Biochemist: The target is a DUF1697 domain-containing protein from Bosea, and the starting design is a 63-residue minibinder.

Target: MPVTIFLLRAVNLGGASTIKMAALRALCPPLGLRHAATLLQSGNLVASHDGEARDTIALKLEEAIAATHPMRPRVIARSEAELQDILTHSPLRAAERQPNWLLVMPLDAAPAKGAIDHLRAWHKGPEEIGLRGRDLYLHYSEGIGRSKLTNAVIEGHLGVQGAARNWTTLTKLAALAQEVAGHG

Starting design: EDEFDELKKKLEKEFNVKLELPNDIFLFYKKDGDKDTYISSASEAGFSDDDEVFEYVKKILKK

Backbone model:
């Protein structure tokens, strides 16, 4: 059975945008998602499923969350193979030595041609930025907490939404996806 | 299972620390009336449970 990694955008930012991981897992069986497992509290879900399109399942999950919570977060899906590709083809290879400050932002669509140049023209800070397909790589060499290169700025310049995760989280998700695949 | 809201309330009550989790990076702020002052950030993936986060906050508030 195919295995998919689902990344929820912008949950658990405090206030009304909170979803419990147990509640997220409980939404999975009615959607045909099997062996559902979550990692951490930021909305990382891995499950096996039939051959339905991953983006279609992601939309169903968004709808299921919206039916049961006062929010509708974007859900970004990647296959096991796509996650391996992300982890093996980083355009910021030196930054992999600092995995806590290397983030990948899987995007819900490829940015329009020229959008990355618009972001780069705006950007003046020490961060490194690399785009590969629908996956944006971000190295926050001086930390993220005081950076002007925020998710909102990135999404605004690129015209798409994403669910950024650090390198360590994505590495753990790849291992979890292999475990879920082993059940099948 | 550990829940983000419970950790957030605990840090606020015990240390007067505001917690945000944009994507998977914890951001810690010291609350001072209407002003929040950034203290530190840390990868969510670097902690096994809420107790480790709690101990981290104790550590970063110590001079």
């Amino acid at each position: 059975m195919p295995v998919t990694i689902f990344l929820l955008r912008a949950v658990n930012l405090g206030g009304a945008s909170t979803i419990k991981m147990a509640a997220l897992r409980a939404l999975c069986p009615p959607l045909g998602l099997r062996h559902a497992a979550t990692l951490l509290q930021s909305g990382n879900l891995v499950a096996s499923h039939d051959g339905e399109a991953r983006d279609t399942i992601a939309l169903k999950l968004e709808e299921a969350i919206a039916a049961t919570h006062p929010m509708r977060p974007r859900v970004i899906a990647r296959s096991e193979a796509e996650l391996q590709d992300i982890l093996t083809h980083s355009p910021l290879r030196a930054a992999e030595r600092q995995p806590n400050w290397l983030l990948v932002m899987p995007l819900d669509a490829a940015p329009a041609k020229g959008a990355i140049d618009h972001l780069r023209a705006w950007h003046k800070g020490p961060e490194e930025i690399g785009l590969r397909g629908r996956d944006l790589y971000l190295h926050y060499s001086e930390g993220i907490g005081r950076s002007k290169l925020t998710n909102a700025v990135i999404e605004g310049h690129l015209g798409v939404q994403g669910a950024a995760r650090n390198w360590t989280t994505l590495t753990k998700l790849a291992a979890l996806a292999q475990e879920v695949a082993g059940h099948g | 299972e550990d829940e983000f809201d419970e950790l957030k309330k605990k840090l606020e009550k015990e240390f007067n620390v505001k917690l945000e989790l944009p994507n998977d990076i914890f951001l810690f702020y010291k609350k001072d009336g209407d002003k929040d002052t950034y203290i530190s950030s840390a990868s969510e993936a670097g902690f096994s449970d809420d107790d480790e986060v709690f101990e981290y906050v104790k550590k970063i508030l110590k001079k």

What is the site like?

Structural biologist: It is mostly loops with some flanking helix and strand, offering exposed backbone, polar and basic side chains, and a few hydrophobic patches. Every structure and outcome here is computed, not measured.

Biochemist: Each mutant is made from the running best and compared with it. How does the binder substitution Asp24Glu fare?

Structural biologist: It ranks lower. The binder's loop residue Asp24 lies against target Arg165 and Asn166, hydrogen bonding to the Asn166 backbone and Thr169. The mutant has no reliable pose. Glutamate keeps the charge, so its extra length probably spoils the fit.

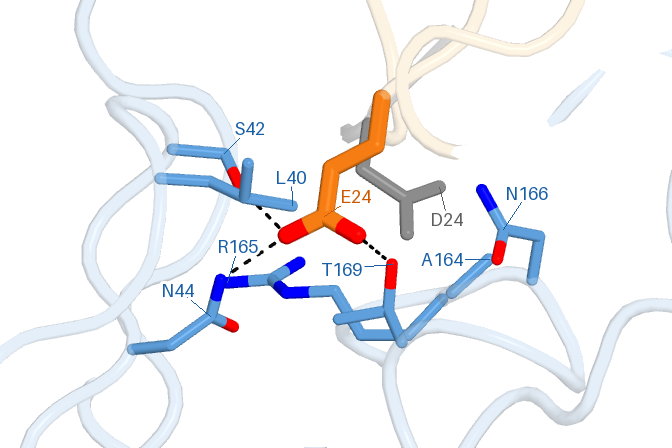
Asp24Glu near target Arg165, Asn166 and Thr169, with the old side chain gray, the new one orange and target residues blue. Throughout, dashed lines are the polar contacts of just the one model drawn; some don't hold up in repeat predictions, and the text doesn't count them.

Biochemist: And Asp50Glu, in the second helix?

Structural biologist: That is predicted to weaken binding. Asp50 has no steady target contact in this design, so the contacts don't explain why the pose becomes uncertain.

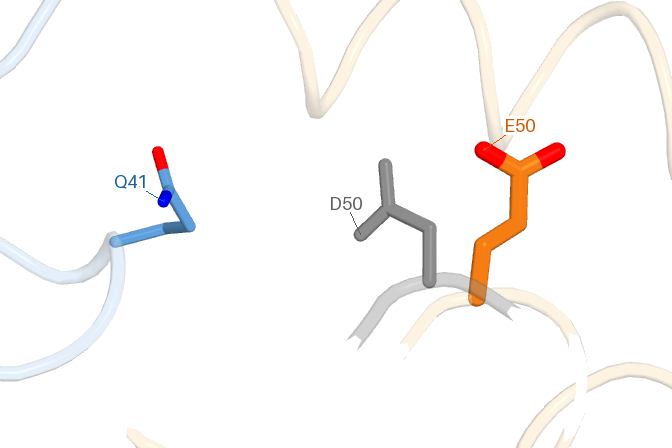
Asp50Glu beside target Gln41.

Biochemist: What about Ala45Leu, in a loop?

Structural biologist: The mutant is predicted to bind worse. Ala45 rests on target Thr168, and its backbone hydrogen bonds to target Lys172. With leucine the binder cannot be placed confidently, perhaps for lack of room.

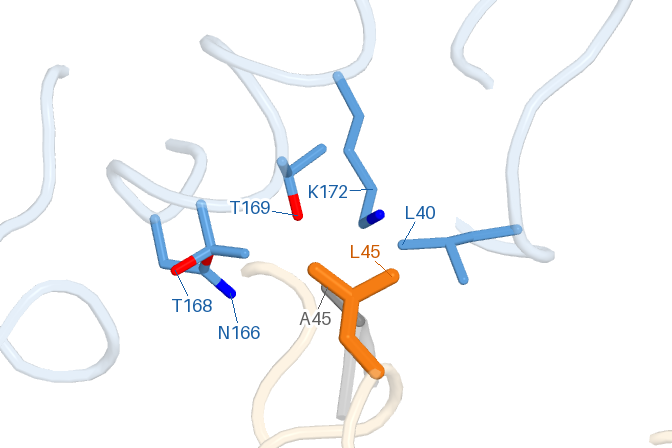
Ala45Leu near target Thr168 and Lys172.

Biochemist: Next door, Glu44Leu?

Structural biologist: It ranks far lower. Glu44 touches target Leu40 and Gln41 and hydrogen bonds to the Gln41 backbone and Ser42. A leucine side chain cannot make those bonds, which plausibly explains why no dependable pose remains.

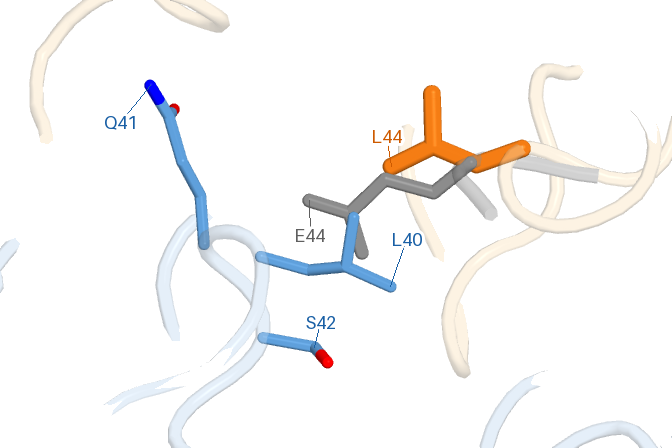
Glu44Leu with target Leu40, Gln41 and Ser42.

Biochemist: How about Phe4Gln + Asp5His + Ser41Val?

Structural biologist: Together they are predicted to diminish binding greatly. In the binder's first helix, Phe4 leans on target Asn12 and Asp5 hydrogen bonds to target Thr18. Its third-strand Ser41 only grazes target Trp101, Ile144 and Gly145. The mutant's placement is uncertain. Losing the helix contacts may matter, but no substitution can be singled out.

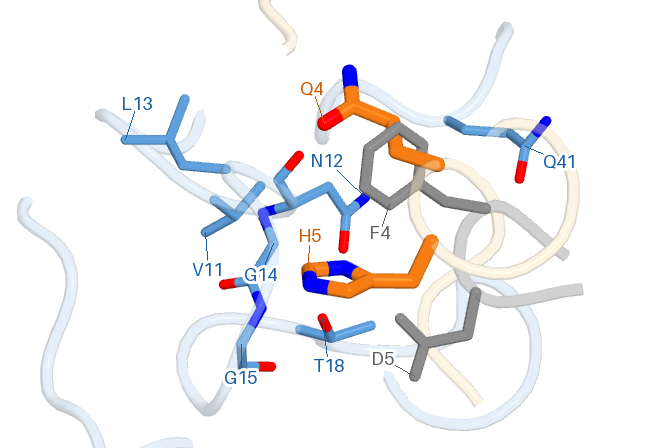
Phe4Gln + Asp5His laid onto the earlier design's pose, near target Asn12 and Thr18.

Biochemist: What does Glu3Arg do?

Structural biologist: It is predicted to weaken binding sharply. Glu3, in the binder's opening loop, lies against target Lys20. Arginine would bring like charges together, a likely reason the pose becomes unreliable.

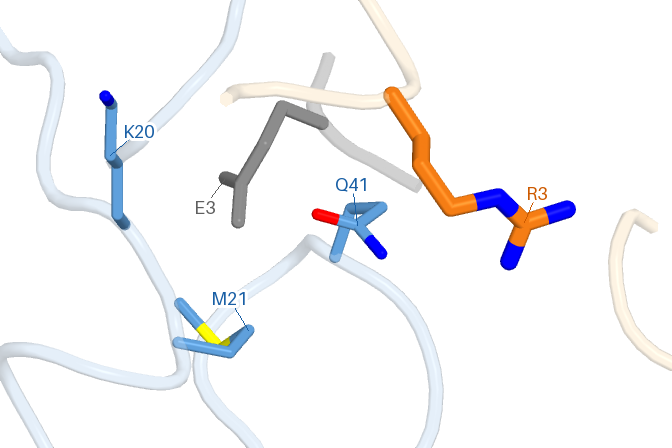
Glu3Arg near target Lys20 and Met21.

Biochemist: And Asn23Val?

Structural biologist: This one ranks lower. The loop residue Asn23 contacts target Ala164, whereas the valine mutant finds no clear position. A branched, nonpolar side chain may suit this spot poorly.

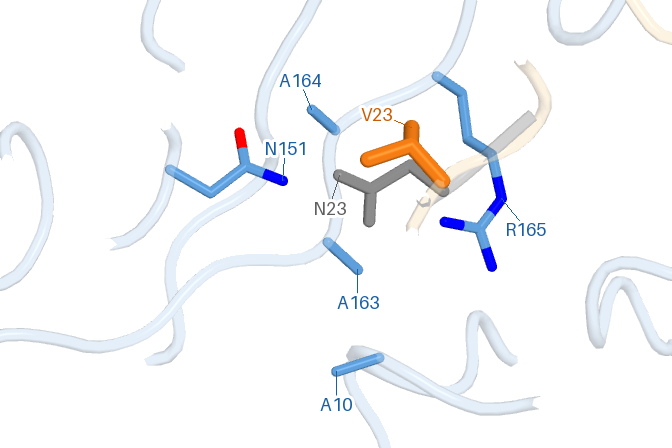
Asn23Val near target Asn151, Ala164 and Arg165.

Biochemist: What happens with Asp2Ala + Lys8Ile + Glu44Lys?

Structural biologist: The mutant is predicted to bind much worse, and its pose is unresolved. Originally, binder Asp2 brushes target Gln41 and binder Lys8 meets target Gly14. Lysine cannot accept Glu44's hydrogen bonds, an explanation consistent with Glu44Leu, though the other substitutions may contribute.

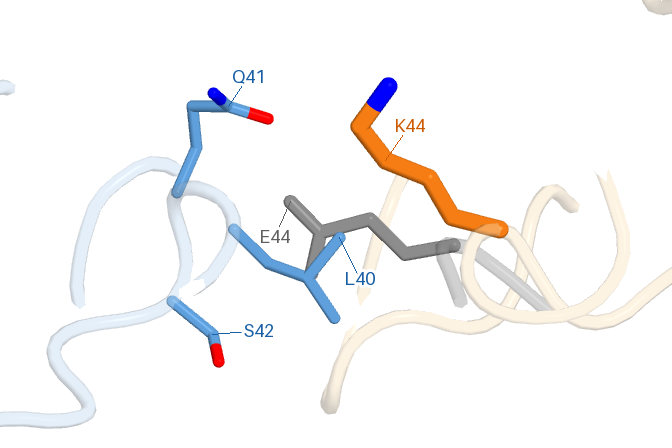
Glu44Lys with target Leu40, Gln41 and Ser42.

Biochemist: And Ala45His?

Structural biologist: It is predicted to diminish binding. Alanine's contacts with target Thr168 and Lys172 give way to an uncertain pose. Histidine and leucine differ chemically but are both larger than alanine, suggesting that size matters here.

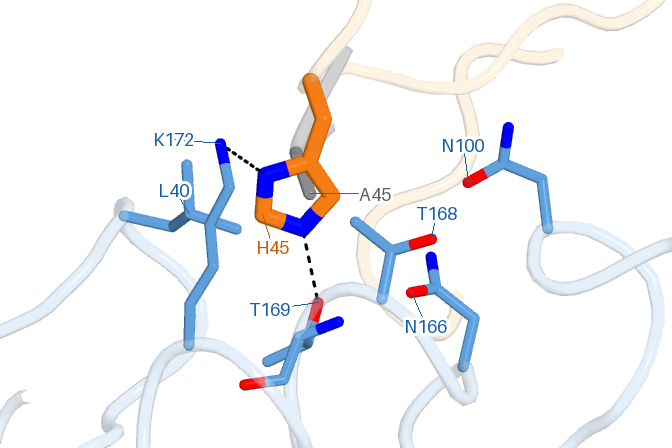
Ala45His near target Thr168, Thr169 and Lys172.

Biochemist: What about Asn23Asp?

Structural biologist: That is predicted to strengthen binding, and it becomes the running best. Asp23 keeps the contact with target Ala164 and adds a salt bridge to Arg165, hydrogen bonds to Asn151 and the Ala164 backbone, and packing against Ala163. A carboxylate of nearly asparagine's shape seems to match this positive, donor-rich patch as valine could not. Elsewhere, binder Glu44 gains a hydrogen bond to the target's Ser42 backbone, while binder Ser43 loses one to target Asn166.

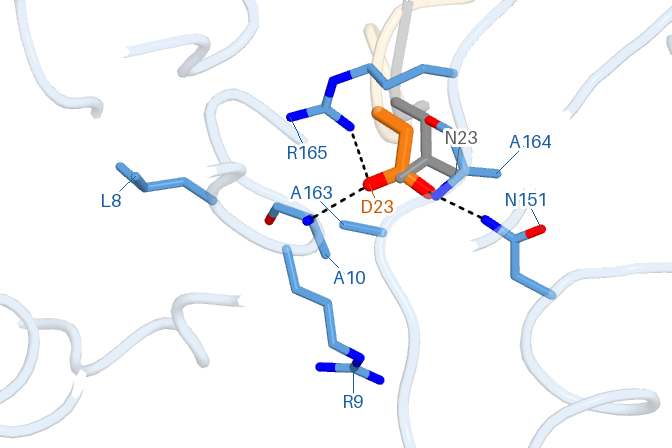
Asn23Asp with target Asn151, Ala163, Ala164 and Arg165.

Biochemist: With Asp23 carried forward, how does Glu1Arg + Phe4Thr + Leu27Tyr fare?

Structural biologist: It ranks far lower, with no trustworthy pose. In the running best, Glu1 forms a salt bridge with target Arg25, Phe4 lies against target Asn12, Thr18 and Gln41, and Leu27 skims target Gly145. The charge reversal or the lost ring could be responsible, but their effects aren't separated.

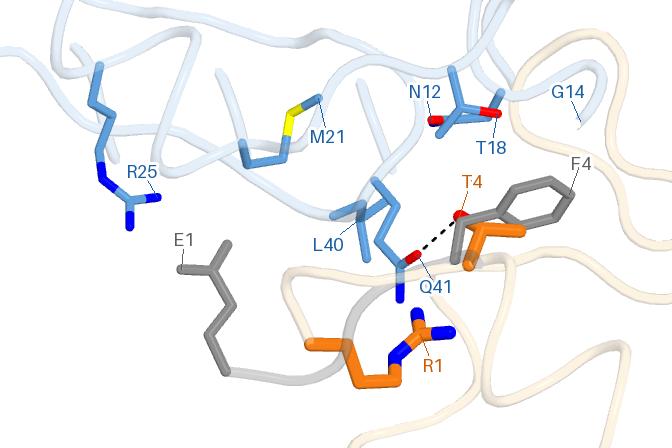
Glu1Arg + Phe4Thr near target Asn12, Thr18, Arg25 and Gln41.

Biochemist: And Lys62Ala, in the second helix?

Structural biologist: It is predicted to bind far worse. Lys62 makes no consistent contact with the target, yet confidence in the pose disappears. The contacts offer no explanation.

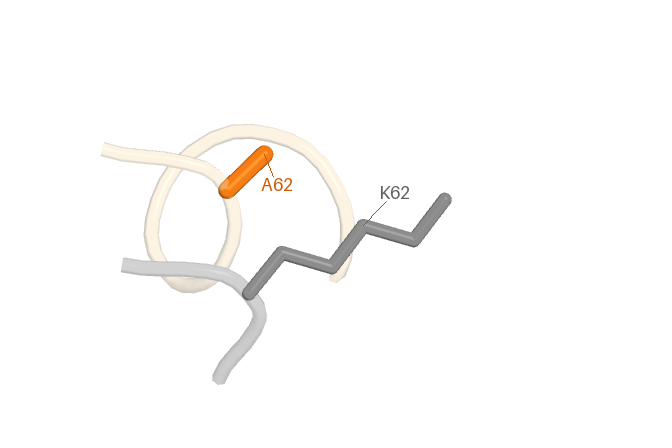
Lys62Ala, with no target residue close enough to be drawn.

Biochemist: What of Asp23Leu + Ser43Tyr + Ala45Glu?

Structural biologist: The combination is predicted to weaken binding greatly, and the binder has no settled position. Leucine removes the carboxylate that pairs with target Arg165. Tyrosine adds bulk where Ser43 lightly touches target Trp101 and Asn166, and glutamate enlarges Ala45 beside target Thr168. Any of these could contribute.

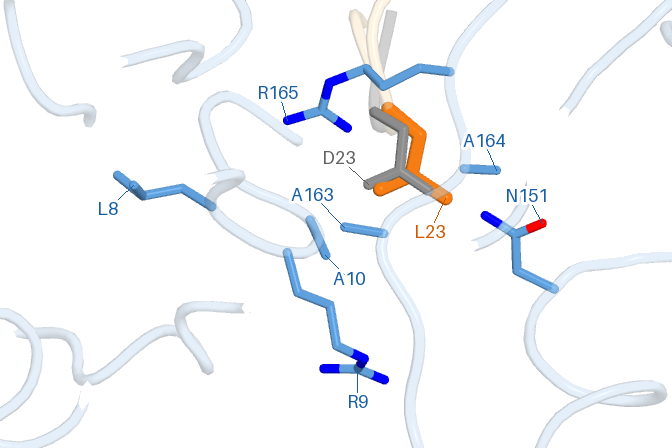
Asp23Leu laid onto the earlier design's pose, near target Asn151, Ala164 and Arg165.

Biochemist: And Leu21Arg + Glu44Met + Ala45Lys?

Structural biologist: That mutant ranks much lower and cannot be placed reliably. The binder's loop residue Leu21, which rests against target Ser42, becomes charged. Glu44 loses the carboxylate that bonds to target Gln41 and Ser42, and Ala45 grows again. This fits the earlier mutants without isolating a cause.

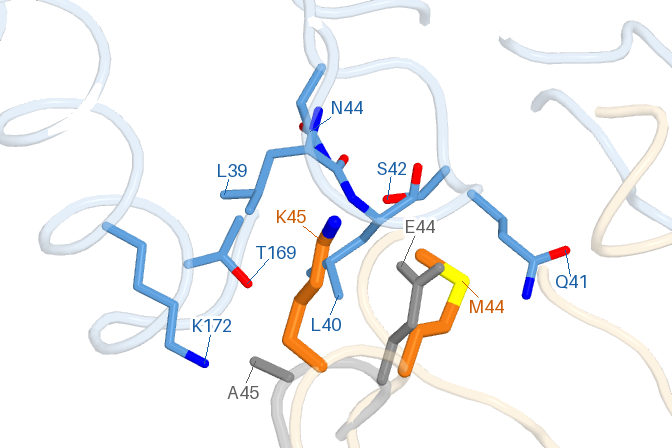
Glu44Met + Ala45Lys laid onto the earlier design's pose, near target Gln41, Ser42 and Lys172.

Biochemist: How about Lys9Glu + Ile25Val + Ile39Leu?

Structural biologist: They are predicted to boost binding, and all three join the running best. In the second strand, Val25 sits against target Trp101 and Ile144, as isoleucine did. Binder positions 9, in the first helix, and 39, in the third strand, have no steady target contact before or after. Binder Glu3 gains a hydrogen bond to the backbone of target Ala22, hinting at a subtle repositioning, but no single substitution can take the credit.

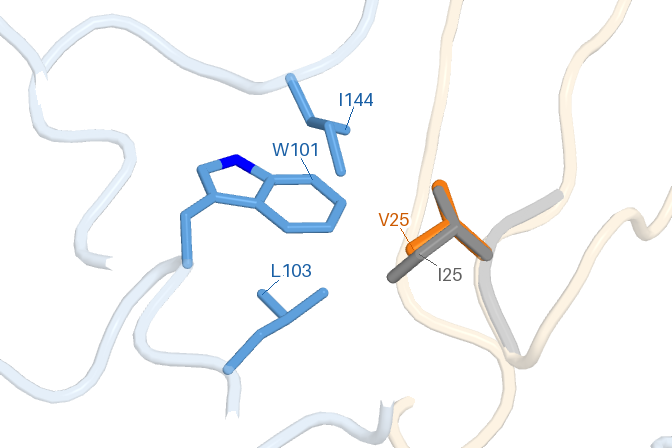
Ile25Val with target Trp101, Leu103 and Ile144.

Biochemist: What does Glu20Ile do, in the first strand?

Structural biologist: It ranks higher and is kept. Glu20 has no regular partner on the target, whereas Ile20 packs against target Leu13. Pairing these nonpolar side chains probably shields hydrophobic surface from water.

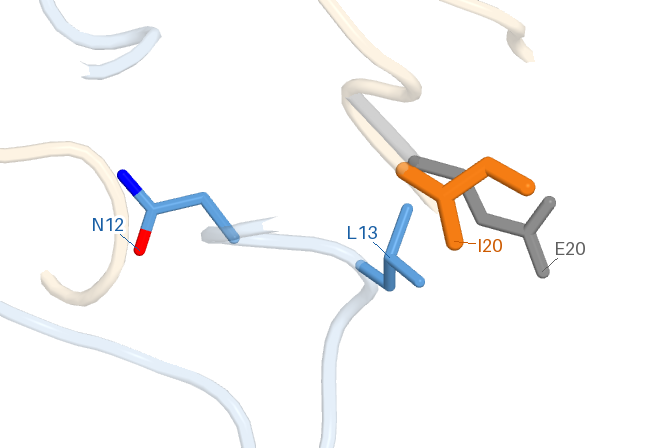
Glu20Ile near target Asn12 and Leu13.

Biochemist: And Leu27Tyr by itself, in the second strand?

Structural biologist: The mutant is predicted to bind better and becomes the running best. Leucine scarcely reaches target Gly145, but tyrosine lies against it, perhaps because glycine leaves the backbone open to a flat ring. Binder Asp24 gains a hydrogen bond to target Asn166, while binder Phe4 and Ala45 lose packing against target Gln41 and Thr169, respectively. The earlier result for Glu1Arg + Phe4Thr + Leu27Tyr therefore probably reflects the other substitutions, although the surrounding sequence differs.

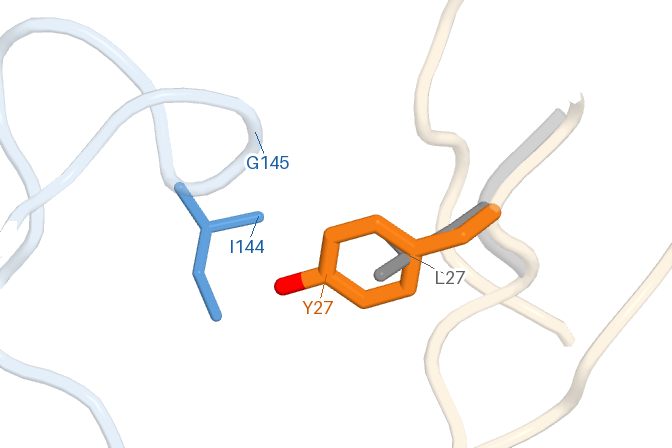
Leu27Tyr near target Ile144 and Gly145.

Biochemist: Which design is best overall?

Structural biologist: The one carrying Lys9Glu + Glu20Ile + Asn23Asp + Ile25Val + Leu27Tyr + Ile39Leu. It ranks far higher than the start, and its interface is predicted with confidence.

Final design: EDEFDELKEKLEKEFNVKLILPDDVFYFYKKDGDKDTYLSSASEAGFSDDDEVFEYVKKILKK

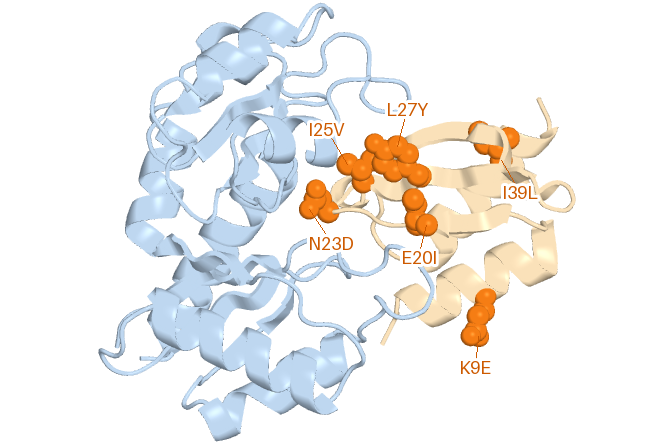
The final complex, with the target pale blue, the binder pale orange and side chains that differ from the start as orange spheres.

Biochemist: So what does this target want from a binder?

Structural biologist: The predictions favor well-placed carboxylates: Asp23 for target Asn151 and Arg165, the short Asp24 for target Asn166 and Thr169, and Glu44 for target Gln41 and Ser42. They also favor an acidic amino terminus. In the final model, Glu1 pairs with target Arg25, while Glu3, Asp5 and Glu6 gather around target Lys20.

Around these polar contacts, they favor nonpolar Ile20 against target Leu13, aromatic Tyr27 against target Gly145, and a small alanine at binder position 45. An aliphatic side chain at binder position 25 covers target Trp101 and Ile144.

They argue against lengthening the binder's Asp24, enlarging Ala45, reversing Glu3's charge, or making positions 23 and 44 nonpolar. Even binder residues without a steady target contact need care, as Lys62Ala shows.